Interviewer: The site is an oily patch between a strand and helices, ringed by lysines and arginines, so a binder has to cover hydrophobic side chains while accommodating a charged rim. It belongs to a RelE/StbE family mRNA interferase toxin from Candidatus Shapirobacteria.

The target sequence is MKVIFDTKFRKIIKKRFPKSSMVRYQFTNRLKMFIDDPKNDVLKCHKLTGKMAGLNAMSVNGDVRAIYYMKCEDVACFIDIGTHNQVYGK

The starting nanobody, numbered sequentially along its chain, is EVQLVESGGGLVQPGGSLRLSCAASGYTFSNLDFGWYRQAPGKGREFVAAITTGGSTNYADSVKGRFTISRDNSKNTVYLQMNSLRAEDTAVYYCAAKFFFEETYNYWGQGTQVTVSS

A model of the two together, with the target as the first chain:
């Protein structure tokens, strides 16, 4: 799986999770797993519904989710990262 | 995985020039920040230069004005142009990479030797 990052994502991760944040480390490790195999059970990748239809969620930790869409069959584009309330409360 | 391969090292006289290359593979090149570090015998690894995904550059004071870092996204390659070389520039030069959101370089090349001697 190839990954790219939307401009919004680049701003969001820096704003929400400052330097040396545990979440940045956790996201790096989960991203490596996702690139290797997005079906890895730890990631809990799943399609979203309703207003977020066409998007997918990846688990970063117990509360934090990263949101992506499939640009094509082998390229995922990450657009958002945050706590459950930050991502789904939109 | 990011894989980094440095090339272009060698022996050069003081005042000379050398261009190092770092070929990157693996993750999308455009999502990576790159840096050059160097290590002289018996010393710790030292920051030399860095370039962000957006092309912004930063240099150690000891090389500012003499060294230029650049990137070519079409060739997945990072360069270090070294001019006005001095004996104190003698070191193994390492290419390093990280995702733009990471604080620490997690991907390192094997290094290339630069020797500045008469």
């Amino acid at each position: 799986m190839k990954v790219i990052f939307d401009t919004k994502f680049r701003k969001i991760i820096k704003k929400r999770f400052p330097k040396s944040s545990m979440v940045r480390y956790q996201f790096t490790n989960r991203l490596k797993m996702f690139i290797d195999d997005p079906k890895n059970d730890v990631l809990k990748c799943h399609k979203l519904t309703g207003k977020m239809a066409g998007l997918n969620a990846m688990s970063v930790n117990g509360d934090v989710r990263a949101i992506y869409y499939m640009k094509c069959e082998d390229v995922a584009c990450f657009i958002d990262i945050g706590t459950h309330n930050q991502v789904y409360g939109k | 995985e990011v894989q980094l391969v440095e090339s272009g090292g060698g022996l050069v006289q003081p005042g000379g020039s050398l261009r190092l290359s770092c070929a990157a593979s693996g993750y999308t090149f455009s999502n990576l920040d790159f840096g050059w570090y160097r290590q002289a015998p018996g010393k710790g690894r030292e920051f030399v230069a860095a370039i962000t995904t957006g092309g912004s550059t930063n240099y150690a004071d000891s090389v500012k004005g003499r060294f230029t870092i650049s990137r070519d996204n079409s060739k997945n390659t990072v360069y270090l142009q070294m001019n006005s070389l001095r004996a104190e520039d003698t070191a193994v030069y390492y290419c390093a990479a990280k995702f733009f959101f990471e604080e620490t370089y997690n991907y390192w090349g094997q290094g290339t030797q630069v020797t500045v001697s008469s």

Designer: Every structure and outcome here comes from computation, not experiment.

Interviewer: The first round is E102S, in the nanobody's CDR3 loop, where the glutamate rests against the target's helix residue T28. Is this binder improved by it?

Designer: It appears so in the prediction. Serine hydrogen-bonds to T28, which suggests that a short polar group suits this spot. E102S is carried forward.

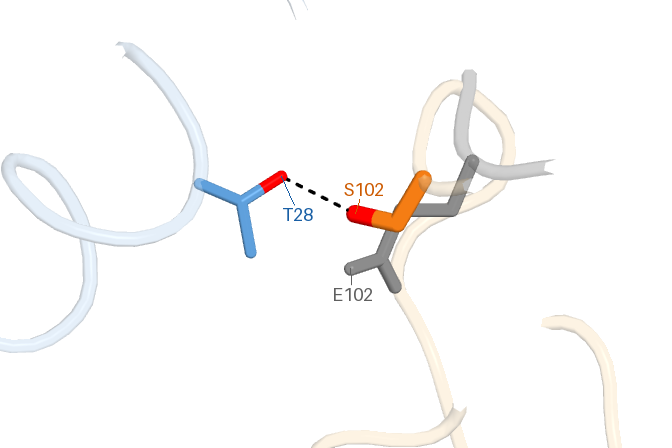
Close-up of E102S beside target T28, with the old side chain gray, the new one orange and target residues blue. In every panel, a dashed line is a polar contact in that particular model; some don't hold up in repeat predictions, and the text doesn't count them.

Interviewer: Next is F100L+F101Y. Binder F100 touches target F5, R10, I13 and K14, while F101 sits among F5, I13, F27, T28 and L31, its backbone hydrogen-bonded to R24. Does the pair do anything to binding at all?

Designer: Yes, predicted binding weakens greatly, and no reliable pose emerges. Leucine gives up a ring and tyrosine brings a hydroxyl into oily surroundings. Either could be responsible.

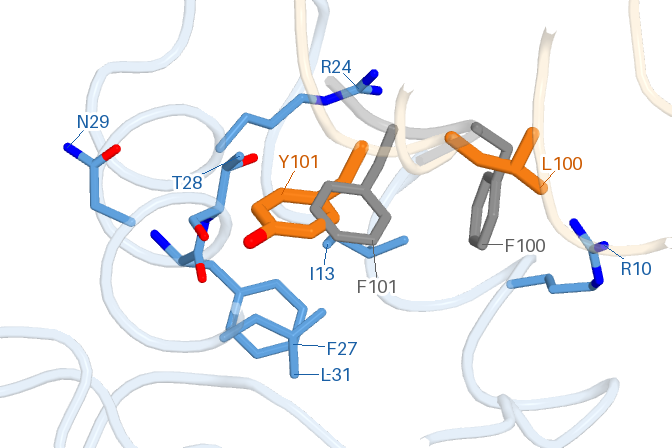
F100L+F101Y laid onto the earlier pose, with target R10, I13, R24, F27, T28 and L31.

Interviewer: Hypothetically, would Y27W+F100L make this binder worse or better? Y27, in CDR1, now touches target K2 and V75, and F100 has the contacts just described.

Designer: Far worse, by prediction, with no dependable placement. F100L is common to both failures, which casts suspicion on it without isolating it.

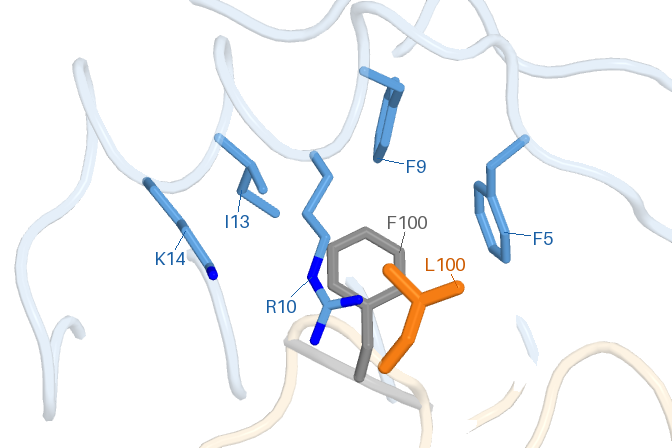
Close-up of F100L with target F5, F9, R10, I13 and K14.

Interviewer: Is the binder improved by Y27W+N106L? Y27 still meets target K2 and V75, and N106, in CDR3, only grazes T28 and K32.

Designer: The model says it is. W27 lies against target K2, V3 and I35, and L106 against T28. Both plausibly add hydrophobic cover, though I cannot divide the credit. Both stay, and tryptophan's acceptance here points further toward F100L as the previous round's problem.

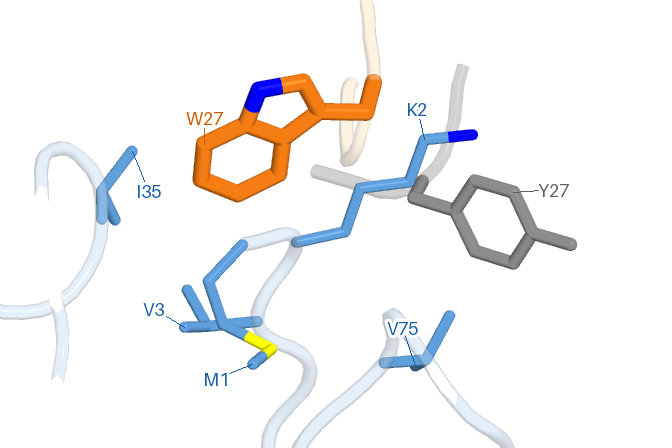
Close-up of Y27W with target M1, K2, V3, I35 and V75.

Interviewer: T104, in CDR3, just brushes target Y25. Does T104E do anything to binding?

Designer: Not really, it is predicted to be neutral. Glutamate also just brushes Y25 and finds no salt bridge, so the position seems peripheral. We keep threonine.

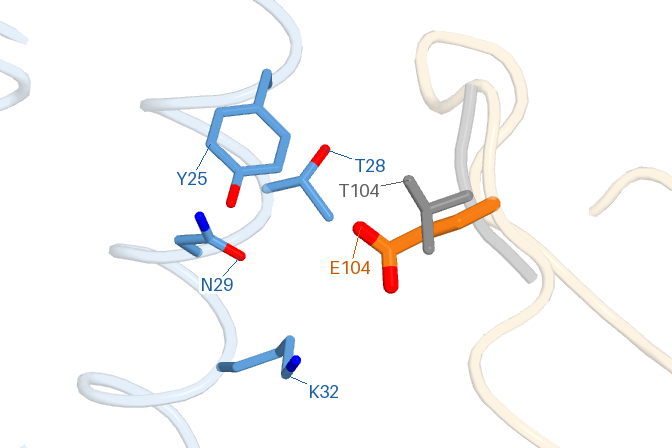
Close-up of T104E with target Y25, T28, N29 and K32.

Interviewer: S30, in CDR1, makes only faint contact with target R10. Would S30G make the binder worse or better?

Designer: Neither, as computed. Glycine's contact is equally faint, so the hydroxyl probably contributes little. The best design so far is unchanged.

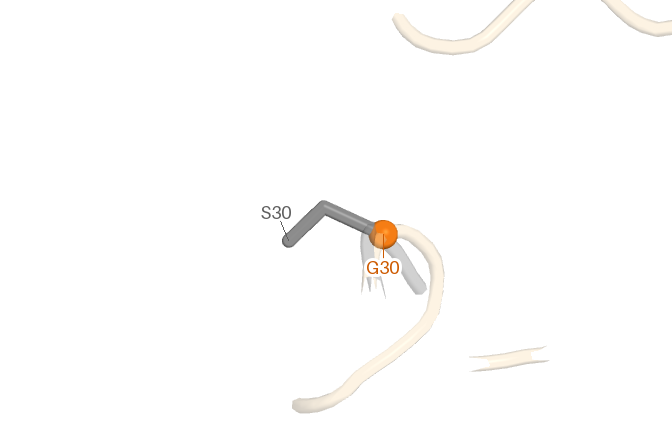
Close-up of S30G, with no target residue near enough to draw.

Interviewer: Now S30D+F101W+E103G. S30 grazes target R10, F101 fills its hydrophobic pocket, and E103 touches K19 and S20, hydrogen-bonding to the S20 backbone. Is that an improvement?

Designer: It appears not; predicted binding worsens sharply and the pose becomes uncertain. Tryptophan may overfill the pocket, and glycine removes a polar anchor, but these effects cannot be separated from the aspartate's.

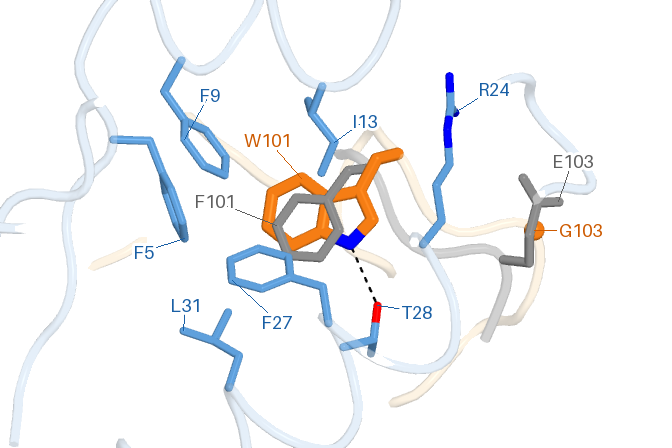
Close-up of F101W+E103G with target F5, F9, I13, R24, F27, T28 and L31.

Interviewer: Does S30G+L32F+T104E do anything? S30 and T104 skim target R10 and Y25 respectively, and L32, in CDR1, has no consistent target contact.

Designer: Yes, it strengthens modelled binding. The G30 backbone hydrogen-bonds to target R10, and binder N31 gains a bond to the V3 backbone, though neither F32 nor E104 holds a steady contact. The other two mutations were neutral alone, so L32F may help by reshaping CDR1, or the combination may matter. All three are carried forward.

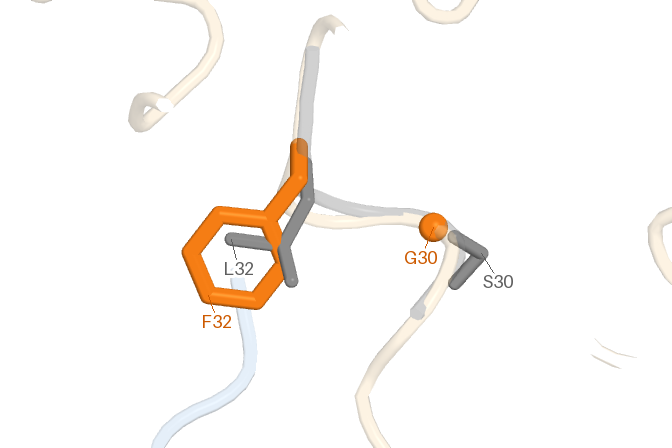
Close-up of S30G+L32F, with no target residue near enough to draw.

Interviewer: Would F101S make it worse or better? The ring touches target F5, I13, F27, T28 and L31, with the backbone bonded to R24.

Designer: Much worse in the prediction, which finds no convincing pose. This single mutation shows that the side chain matters. Serine could still offer the backbone bond, but presumably leaves the pocket empty.

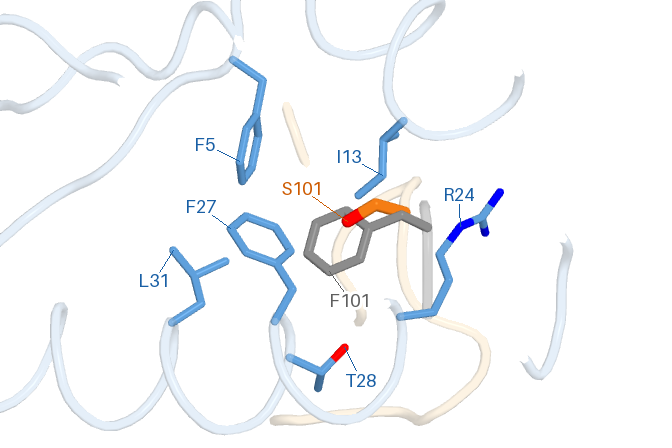
Close-up of F101S with target F5, I13, R24, F27, T28 and L31.

Interviewer: Is the binder improved by G30S+F100I+F101I? G30 bonds to target R10, F100 touches F5, F9, R10, I13 and K14, and F101 occupies its pocket.

Designer: It appears not; computed binding falls steeply, without a settled pose. Isoleucine is hydrophobic but branched, and may be a poor stand-in for a flat ring. The three mutations remain confounded.

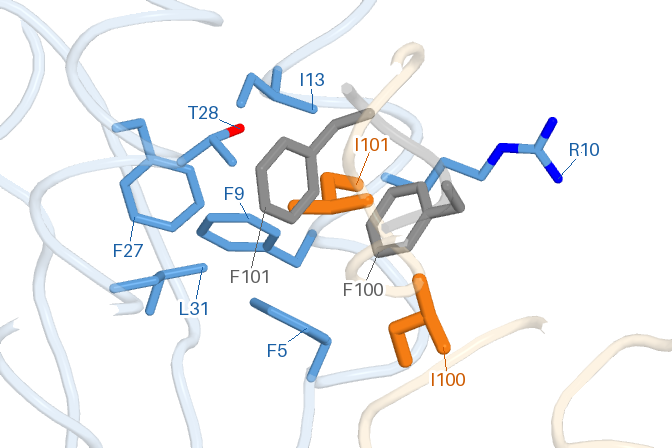
Close-up of F100I+F101I with target F5, F9, R10, I13, F27, T28 and L31.

Interviewer: What about N31S+F100I? N31, in CDR1, touches target F5 and hydrogen-bonds to R10 and the V3 backbone, while F100 spans F5 and the helix carrying R10. Any effect on binding?

Designer: Yes, it is predicted to weaken severely, and the model cannot place the binder with confidence. Losing the ring is again a likely cause, though serine might also fall short of asparagine's partners.

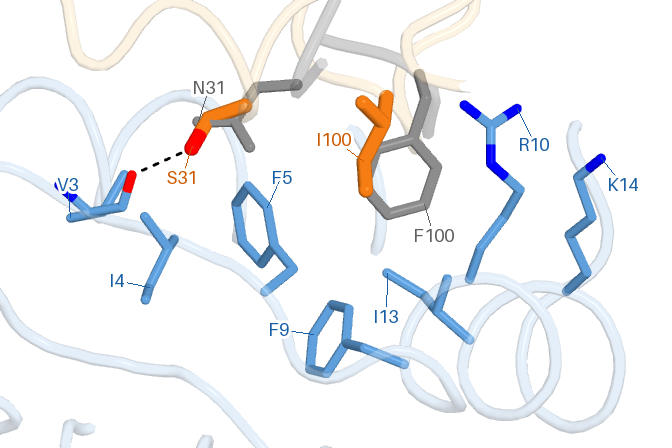
Close-up of N31S+F100I with target V3, I4, F5, F9, R10, I13 and K14.

Interviewer: Would T53P+F100P be worse or better? T53, in CDR2, lightly touches target R10, and F100 lies along that same helix.

Designer: Far worse, the prediction says, with no trustworthy complex. Proline restricts the backbone and removes its amide hydrogen, so either loop could be distorted, on top of the lost ring.

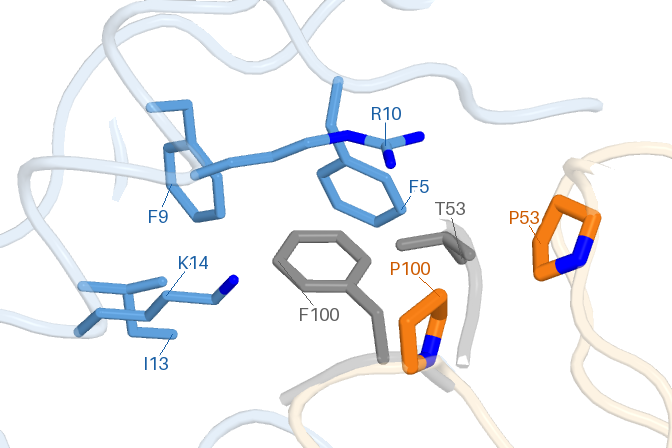
Close-up of T53P+F100P with target F5, F9, R10, I13 and K14.

Interviewer: F99, in CDR3, rests on target F5 and L31. Is the binder improved by F99M?

Designer: It appears not; modelled binding worsens. Methionine keeps F5 but loses L31, and binder W27 loses target K2. A broad, rigid ring probably bridges strand and helix better than a flexible chain. F99 stays.

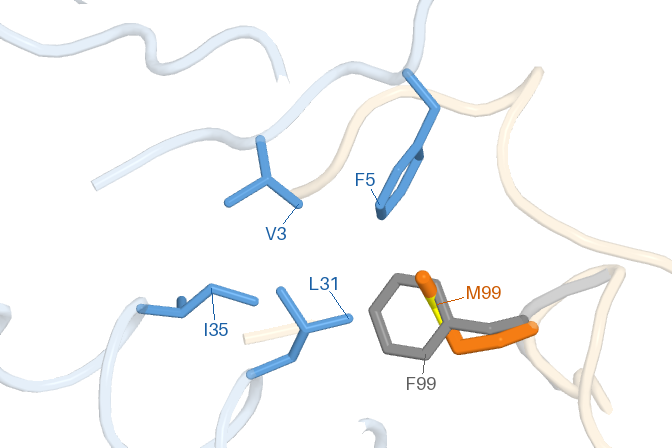
Close-up of F99M with target V3, F5, L31 and I35.

Interviewer: Does N31T do anything? The asparagine still touches target F5 and bonds to R10 and the V3 backbone.

Designer: Yes, it strengthens predicted binding. Threonine keeps the V3 bond and F5 contact but gives up R10. Meanwhile binder F99 gains target T28 and I35, and F101 gains side-chain contact with R24. The compact residue may let those rings settle more closely. This becomes the best design so far.

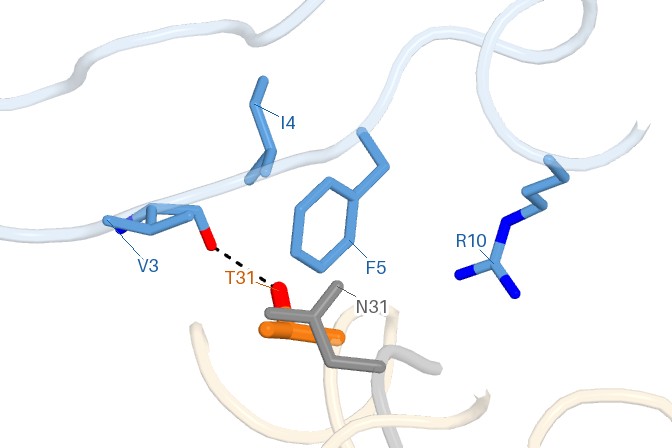
Close-up of N31T with target V3, I4, F5 and R10.

Interviewer: In this new background, F101 touches target F5, I13, R24, F27, T28 and L31. Would F101S now be worse or better?

Designer: Far worse again by computation, with no reliable pose. The gain from T31 apparently cannot compensate for a vacated pocket.

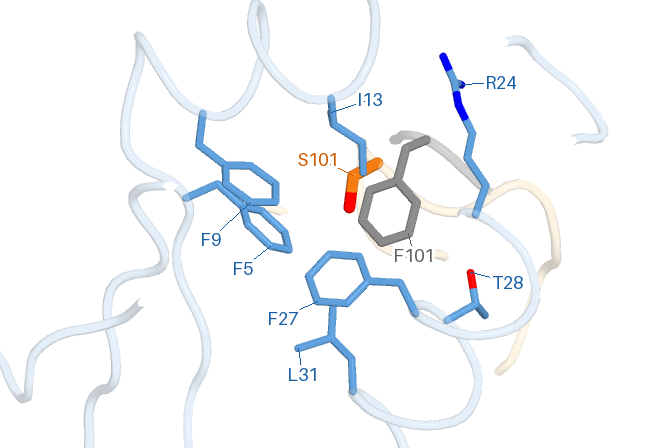
F101S laid onto the earlier pose, with target F5, F9, I13, R24, F27, T28 and L31.

Interviewer: S102 sits against target T28 and hydrogen-bonds to it. Is the binder improved by S102Y?

Designer: It appears not; expected binding worsens. Tyrosine reaches target R24, Y25 and T28, but the hydrogen bond goes, and neighboring binder E103 loses its hold on target S20. The added bulk may displace the loop.

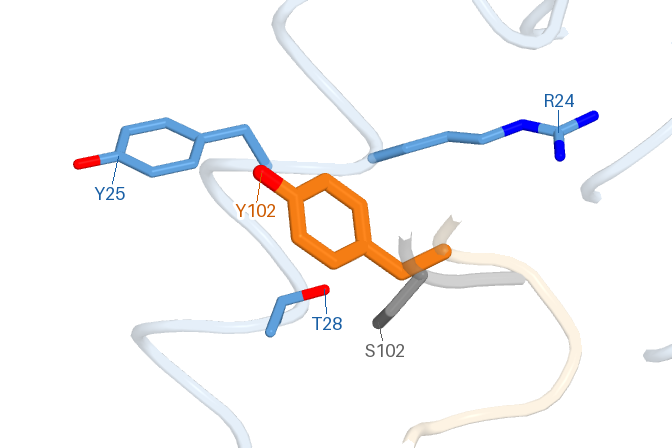
Close-up of S102Y with target R24, Y25 and T28.

Interviewer: Binder F32 has only a glancing contact with target I35. Does F32P do anything at all?

Designer: Yes, predicted binding weakens drastically and the pose is no longer credible. So slight a contact does not explain that. I infer that proline disrupts the shape of CDR1 or its support for CDR3.

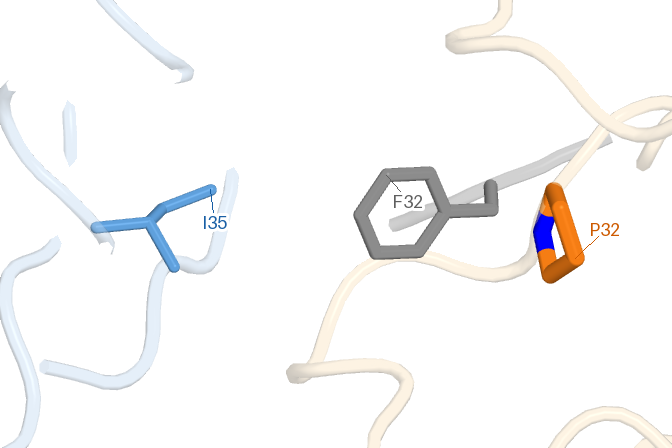
Close-up of F32P with target I35.

Interviewer: Returning to S102 and its hydrogen bond with target T28, would S102Q be worse or better?

Designer: Far worse in the model. Glutamine still bonds to T28 and also touches Y25, but binder E103 again leaves target S20, this time forming a salt bridge with K19. Glutamate, tyrosine and glutamine all fare worse than serine here, so small size seems to matter beyond the bond itself.

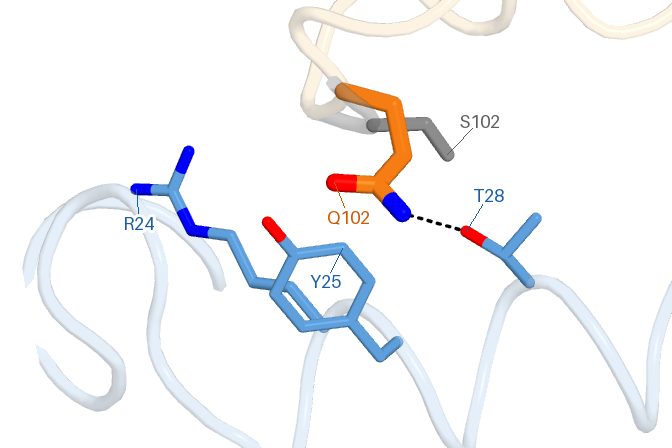
Close-up of S102Q with target R24, Y25 and T28.

Interviewer: Is the binder improved by G30Y+F101L+E104M? G30 bonds through its backbone to target R10, F101 fills the pocket, and E104 skims Y25.

Designer: It appears not; computed binding drops heavily, with no well-defined pose. Leucine may underfill the pocket, or tyrosine may crowd CDR1. None of the three is isolated.

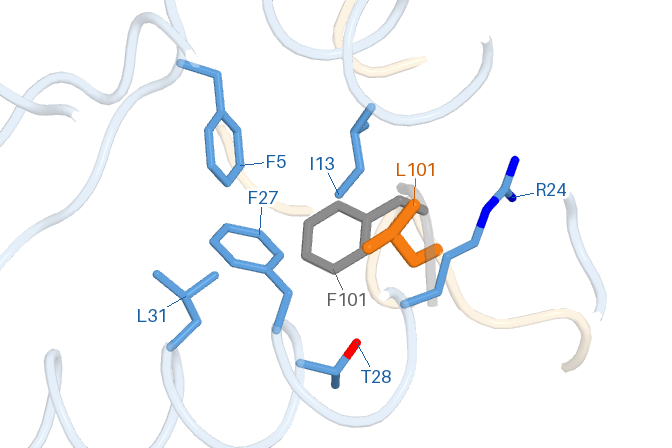
Close-up of F101L with target F5, I13, R24, F27, T28 and L31.

Interviewer: Which design comes out best overall?

Designer: The one carrying Y27W+S30G+N31T+L32F+E102S+T104E+N106L. It has a confidently modelled interface and is predicted to bind far better than the start.

Its sequence is EVQLVESGGGLVQPGGSLRLSCAASGWTFGTFDFGWYRQAPGKGREFVAAITTGGSTNYADSVKGRFTISRDNSKNTVYLQMNSLRAEDTAVYYCAAKFFFSEEYLYWGQGTQVTVSS

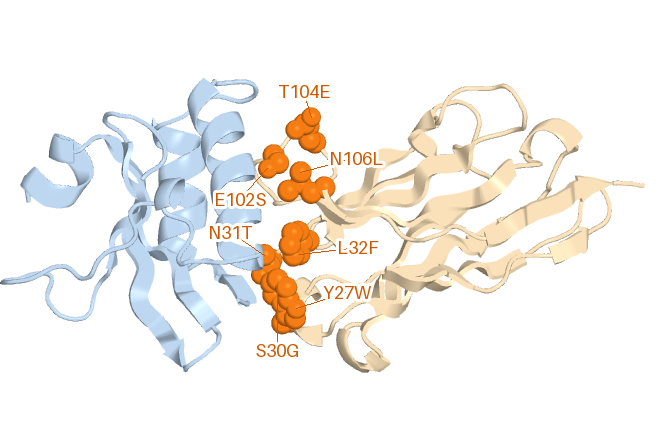
The whole final complex, with the target pale blue, the binder pale orange and side chains that differ from the start as orange spheres.

Interviewer: So what does this target want from a binder?

Designer: The predictions favor three phenylalanines in CDR3 surrounding target F5. F99 reaches toward L31 and I35, F100 covers the helix from F9 to K14, and F101 fills the pocket by I13, F27 and L31. Single mutations support F99 and F101, while the case for F100 rests on combinations.

Around that core, they favor a small serine at binder position 102 to bond with target T28, leaving E103 to engage S20. In CDR1, threonine at 31 bonds to the target's V3 backbone, and glycine at 30 offers its backbone to R10, which binder T53 also engages. Tryptophan at 27 with leucine at 106 covers the edges, phenylalanine at 32 may support the loop, and 104 accepts threonine or glutamate. The predictions argue against replacing the central rings, enlarging position 102, or putting proline at 32.